How does an antibody grip a surface where acidic side chains, greasy patches and bare backbone lie side by side? Any polar group it buries gives up water and needs a new partner, and any nonpolar group needs room to fit. Our target is a glyoxalase/bleomycin resistance protein/dioxygenase from Alphaproteobacteria. Every structure and effect here is a computed prediction about the interface, not a measurement.

The target: MKLEFHHINFVSEDVDRLHDFYTQVLGLDDIPIQSFPRPNATNSSGYDGKIRFATDGKMQMHLATKDLTVAFKNGEVINPIEKGHIAFKTDDIAAFMVLLDNKGIPYSDYGTAFAKEWHQVFFHDPEGNVIEVHQSVG

The starting antibody Fv: VH: EVKLVESGGGLVKPGGSLKLSCTASGIDFSENSMSWVRQIPEKRLEWVASISRSGYAKYPDSVKGRFTISRDNVRNILYLQMSSLRSEDTALYYCARGRFFDYWGQGTLVTVSS VL: DIVMTQAAFSNPVTLGTSASISCRSTKSLLYGGVNKYLYWYLQKPGQSPQLLIYQTTYRFSGVPDRFSSSGSGTDFTLRISRVEAEDVGVYYCAQNLTKLNTFGGGTKLEIK

Numbering runs sequentially along each chain. Each trial modifies the best design so far, which we call the reference.

## Trial 1

We begin with heavy-chain E31D+F100Y. The starting design has no reliable placement on the target, so the old residues have no contacts to report.

The pair is predicted to improve binding and becomes the reference. D31 hydrogen-bonds to target S45, while Y100 lies against target F72, G75 and E76 and bonds to the E76 backbone. The shorter acid and the added hydroxyl may each help settle the antibody, but we cannot divide the credit.

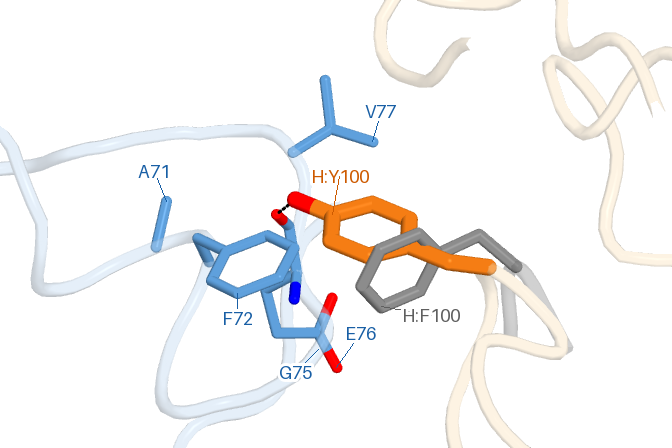
Heavy-chain F100Y near target F72, G75 and E76, with the old side chain gray, the new one orange and the target blue. Throughout, dashed lines are the polar contacts of just the one model drawn; the text follows the consensus of the predictions, so the two can differ.

## Trial 2

Next is heavy-chain D28S+S52Y. D28 hydrogen-bonds to target S44, including its backbone, and S52 just grazes target D109.

This is a far poorer predicted binder, and we keep the reference. The model can no longer place it reliably. Serine may be a weak substitute for the carboxylate, or tyrosine may be too large beside D109.

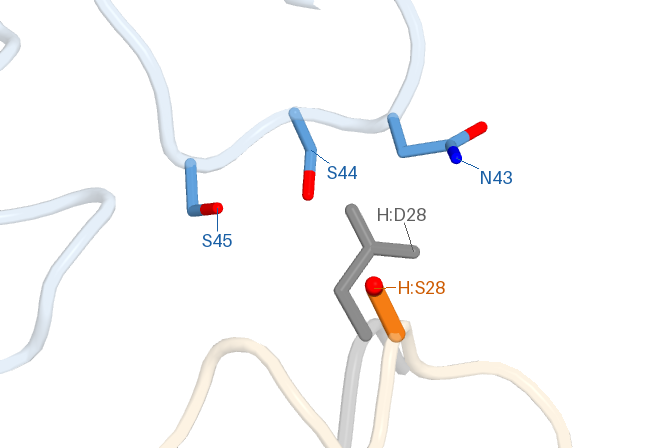
Heavy-chain D28S near target N43, S44 and S45, overlaid on the reference pose.

## Trial 3

Light-chain G32A adds a methyl group in CDR-L1, where the glycine makes a backbone-to-backbone hydrogen bond with target G128.

Alanine comes out ahead in the prediction, so we carry it forward. The bond survives, and A32 also rests against target P126. The methyl probably helps by covering part of proline's nonpolar ring.

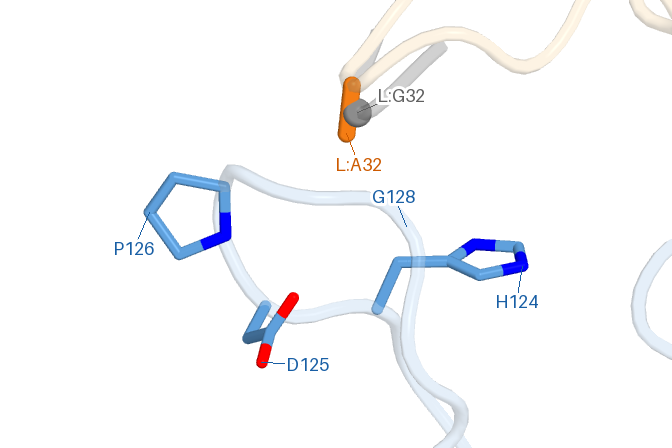
Light-chain G32A beside target H124, P126 and G128.

## Trial 4

Light-chain Q55N shortens an amide in CDR-L2 that hydrogen-bonds to the backbone of target E76 and V77.

The replacement is predicted to be harmless, but brings no gain, and Q55 stays. Asparagine only brushes V77, apparently too short to make the bonds. Exposed hydrogen bonds often contribute little, since water can replace them.

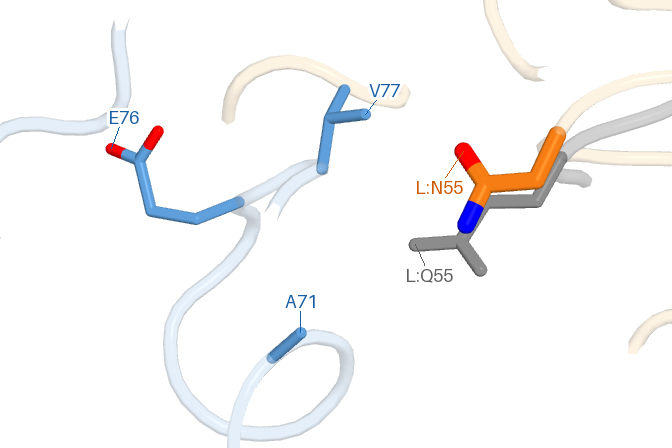
Light-chain Q55N near target A71, E76 and V77.

## Trial 5

Now we combine heavy-chain D31R with light-chain Y37S. D31 bonds to and lies against target S45, while Y37 covers target V77 and P106.

By the model, this variant is much less likely to bind, and we discard it. No dependable pose remains. A long cation may not suit the S45 loop, and serine cannot cover nonpolar surface as a ring does. Either could be responsible.

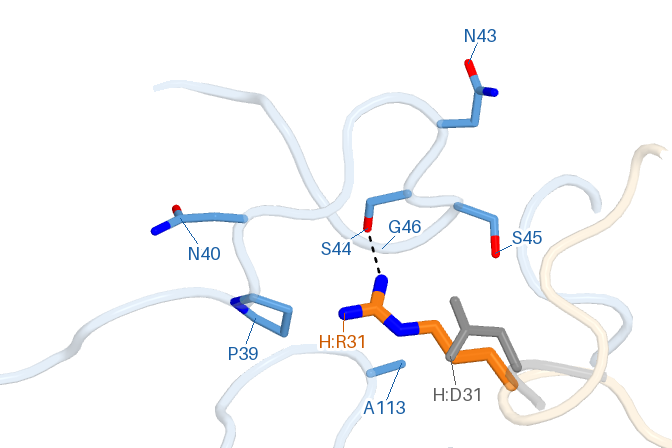
Heavy-chain D31R beside the target loop containing N43, S44 and S45.

## Trial 6

Heavy-chain R53Y+K58Y replaces two positive charges in CDR-H2. R53 hydrogen-bonds to target N74 and the Y110 backbone and lies along Y110 and G111. K58 forms a salt bridge with target D101.

The pair is predicted to impair binding severely, so both old residues stay. The antibody's position becomes uncertain. Tyrosine cannot form a salt bridge or reproduce arginine's spread of hydrogen-bond donors, and either loss might explain this.

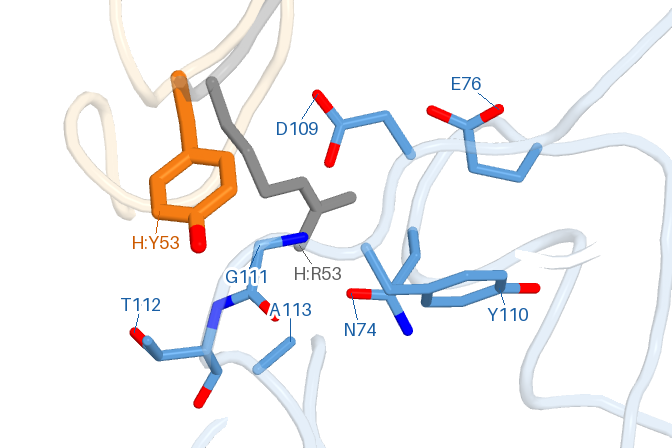
Heavy-chain R53Y near target N74, Y110 and G111, overlaid on the reference pose.

## Trial 7

Here we try heavy-chain Y100W with light-chain A32K. Y100 contacts target F72, G75 and E76 and bonds to the E76 backbone. A32 touches target P126 and bonds to G128.

The variant falls far behind in the prediction and is dropped, again without a trustworthy pose. Tryptophan is bulkier and lacks the hydroxyl, while lysine puts a long, charged chain where a methyl fits. One or both sites may have little spare room.

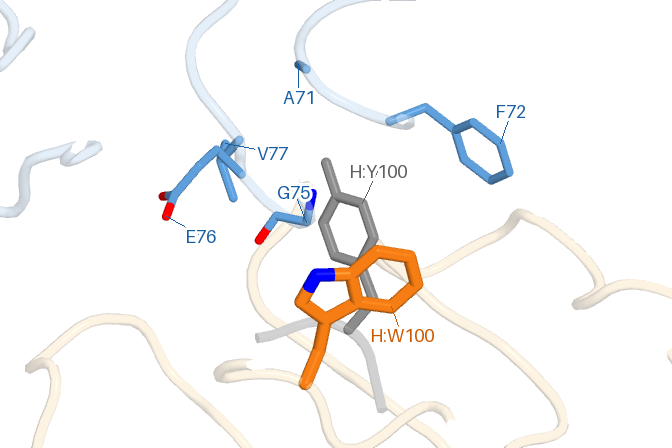
Heavy-chain Y100W near target F72, G75 and E76.

## Trial 8

We pair heavy-chain R99V with light-chain N101A. R99, in CDR-H3, makes a salt bridge with target E76 and bonds to the backbone of target Y107. N101 has no lasting target contact.

The result is a better predicted binder and our new reference. V99 packs against E76 and makes a backbone-to-backbone bond with target G75, while A101 still has no steady partner. Elsewhere, light-chain K99 takes over the E76 salt bridge, light-chain K36 meets target V77, and light-chain T98 meets target G104, although A32 loses its G128 bond. Valine may let the loops settle more closely, but an indirect contribution from A101 is possible.

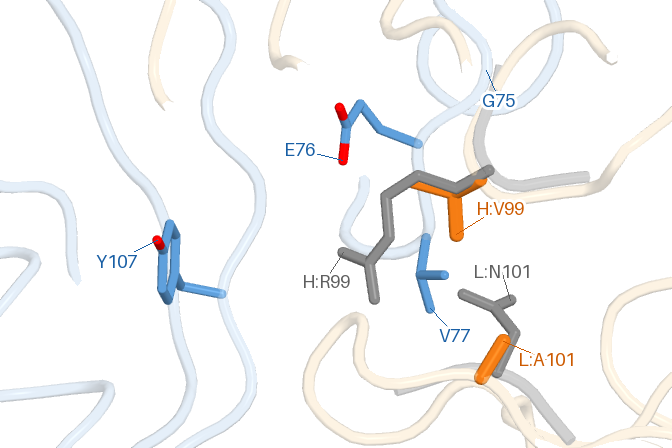
Heavy-chain R99V and light-chain N101A, with target G75, E76, V77 and Y107.

## Trial 9

Light-chain L30F+T98Y introduces two aromatic rings. L30 has no persistent target contact, and T98, in CDR-L3, sits against target G104 and P106.

The pair is predicted to be very harmful, so we leave it out. F30 finds no partner, Y98 touches the same residues as threonine, and light-chain K99 loses its bond to the target Y107 backbone. The added bulk may displace CDR-L3.

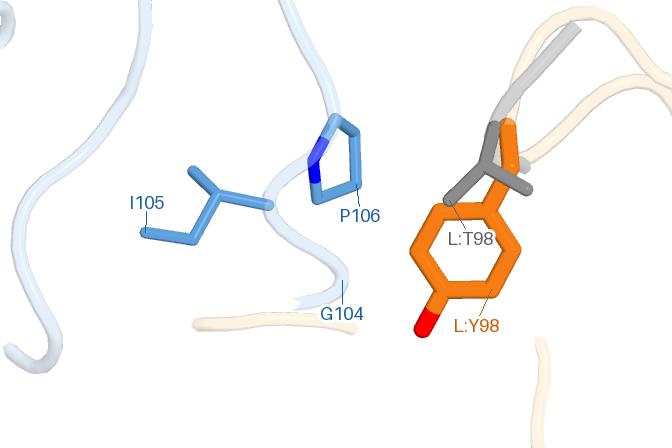
Light-chain T98Y beside target G104, I105 and P106.

## Trial 10

Consider light-chain Y54L+Q55D. Framework residue Y54 rests on target F72, and Q55 by now only skims target E76 and V77.

Predicted binding is essentially unchanged, and the reference stands. L54 still meets F72, suggesting that an aliphatic side chain can serve here, while D55 makes only glancing contact. Heavy-chain D28 gains a bond to the target S44 backbone. Heavy-chain Y100 loses its F72 contact and E76 bond, and light-chain K99 loses its salt bridge, apparently at little net cost.

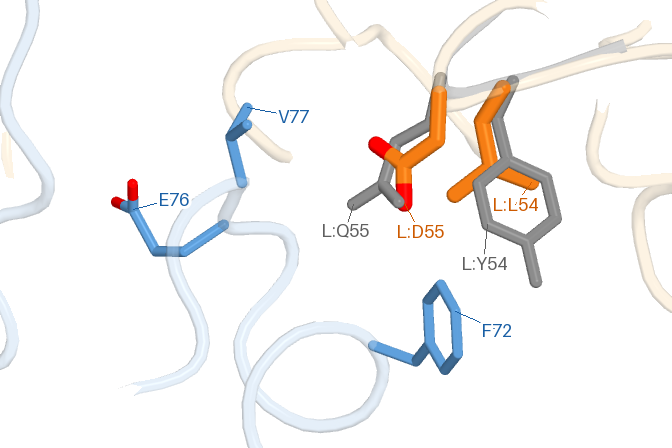
Light-chain Y54L+Q55D near target F72, E76 and V77.

## Trial 11

Heavy-chain F29V shrinks a CDR-H1 residue that has no regular contact with the target.

The prediction shows no real difference, and we keep F29. Valine makes no steady contact either, which probably explains the indifference.

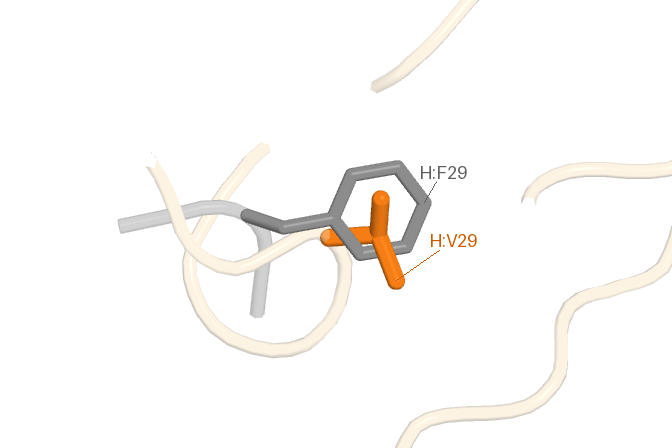
Heavy-chain F29V, with no target residue close enough to draw.

## Trial 12

Next come heavy-chain G98A and light-chain K99H. G98 lightly touches target G75. K99 forms the salt bridge with target E76, lies against target Y107 and bonds to its backbone.

This design is more likely to bind, by the model, and becomes the reference. A98 now packs against G75, while H99 keeps the Y107 interactions without the salt bridge. The methyl may fill a small gap, or histidine may suit the neighboring tyrosine. Either way, the charge pair seems dispensable.

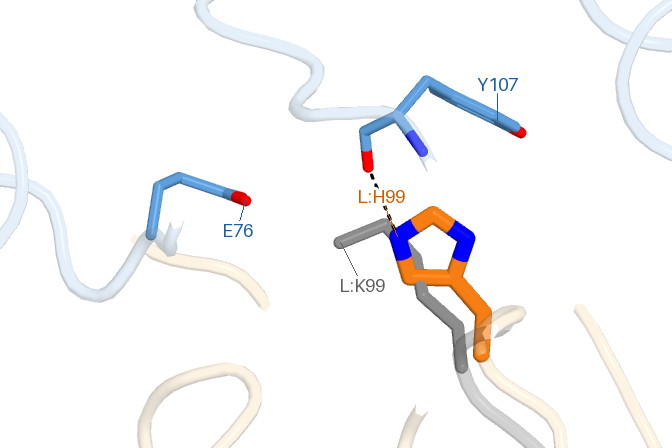
Light-chain K99H beside target E76 and Y107.

## Trial 13

We try heavy-chain N32S with light-chain G33K. N32 grazes target N74 and G75, and G33 has no stable target contact.

The combination is a poorer predicted binder and is not kept. S32 remains marginal, while K33 forms a salt bridge with target E127. Hydrogen bonds appear elsewhere, but heavy-chain R53 loses its bond to target Y110, heavy-chain V99 leaves E76, and light-chain Y54 leaves F72. Those losses may outweigh the gains.

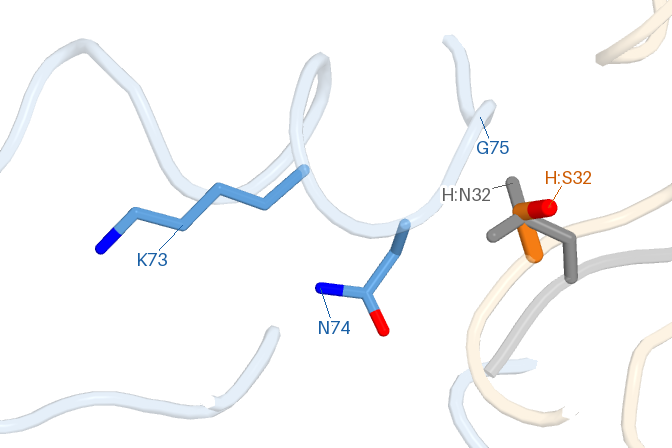
Heavy-chain N32S near target K73, N74 and G75.

## Trial 14

Light-chain G33K+T98Y recombines two earlier replacements. In the reference, G33 has no steady partner and T98 contacts target G104 and P106.

This variant comes out behind in the prediction, so the reference holds. K33 again pairs with E127, and Y98 retains threonine's neighbors. Despite new hydrogen bonds elsewhere, heavy-chain V99 loses its G75 bond and E76 packing, and light-chain Y31 leaves target I105. The interface seems to shift at the expense of close packing.

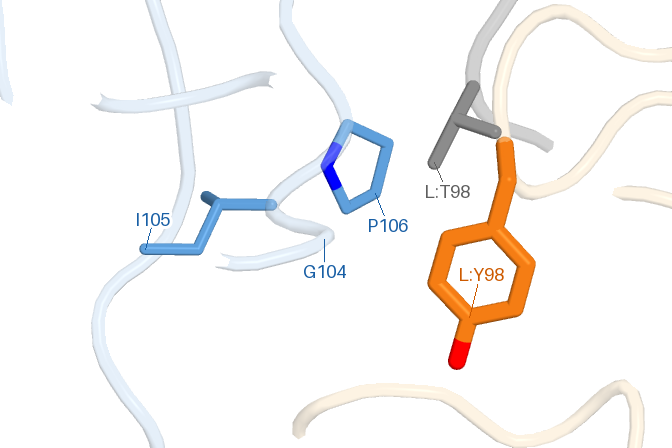
Light-chain T98Y with target G104, I105 and P106.

## Trial 15

Now light-chain T98Y stands alone, replacing the threonine that lies against target G104 and P106.

It is predicted to impair binding greatly, and T98 stays. Tyrosine reaches the same residues and heavy-chain S33 gains a bond to E76, but the same V99 and Y31 contacts disappear. The ring probably props the surfaces apart, which would fit all three variants carrying it. The milder loss in trial 14 suggests that K33 partly compensates.

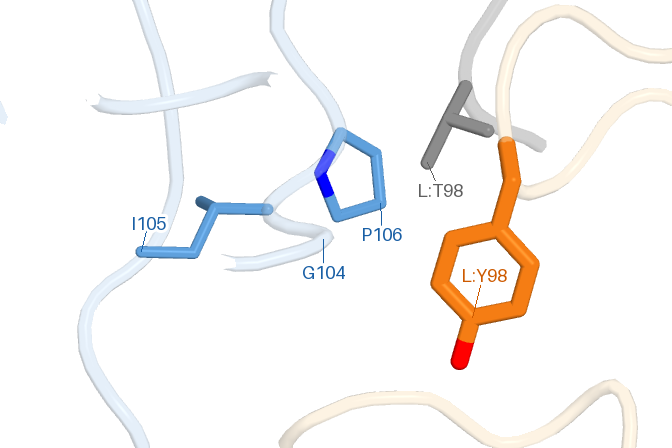
The single replacement light-chain T98Y beside target G104, I105 and P106.

## What this target wants

The best design comes from trial 12. It carries heavy-chain E31D+G98A+R99V+F100Y and light-chain G32A+K99H+N101A, and is a far better predicted binder than the start, with a confidently modelled interface.

Its sequence: VH: EVKLVESGGGLVKPGGSLKLSCTASGIDFSDNSMSWVRQIPEKRLEWVASISRSGYAKYPDSVKGRFTISRDNVRNILYLQMSSLRSEDTALYYCARAVYFDYWGQGTLVTVSS VL: DIVMTQAAFSNPVTLGTSASISCRSTKSLLYAGVNKYLYWYLQKPGQSPQLLIYQTTYRFSGVPDRFSSSGSGTDFTLRISRVEAEDVGVYYCAQNLTHLATFGGGTKLEIK

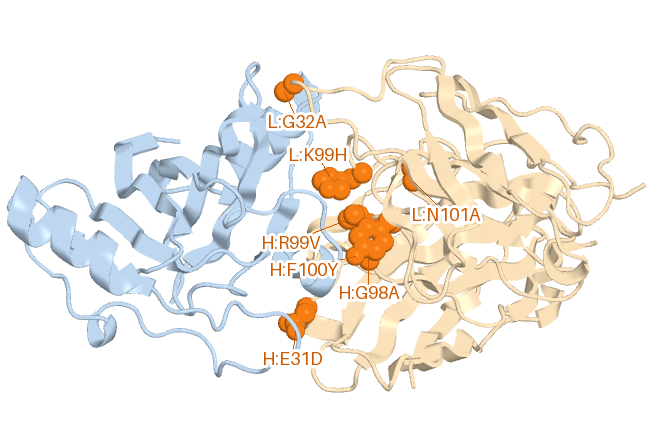
The final complex, with the target pale blue, the antibody pale orange and the replaced side chains as orange spheres.

On the heavy chain, the predictions favor compact A98 and V99 against target G75 and E76, with Y100 bonding to the target F72 backbone. They favor keeping short acids at 28 and 31 for target S44 and S45, small polar S52 and S54 for D109, R53 for N74 and Y110, and K58 for D101. This evidence comes from paired replacements and modelled contacts, so individual contributions remain uncertain.

On the light chain, they favor Y31, Y37, L97 and a small T98 around target P106, alanine at 32 against P126, and H99 along Y107. Position 54 can meet target F72 with tyrosine or leucine, and position 55 is tolerant.

The clearest thing to avoid is tyrosine at light-chain 98. Be wary, too, of extra bulk at heavy-chain 52 and 100 or light-chain 32, and of adding a salt bridge at the expense of packing. Overall, the predictions favor snug side chains and hydrogen bonds to the target's exposed backbone.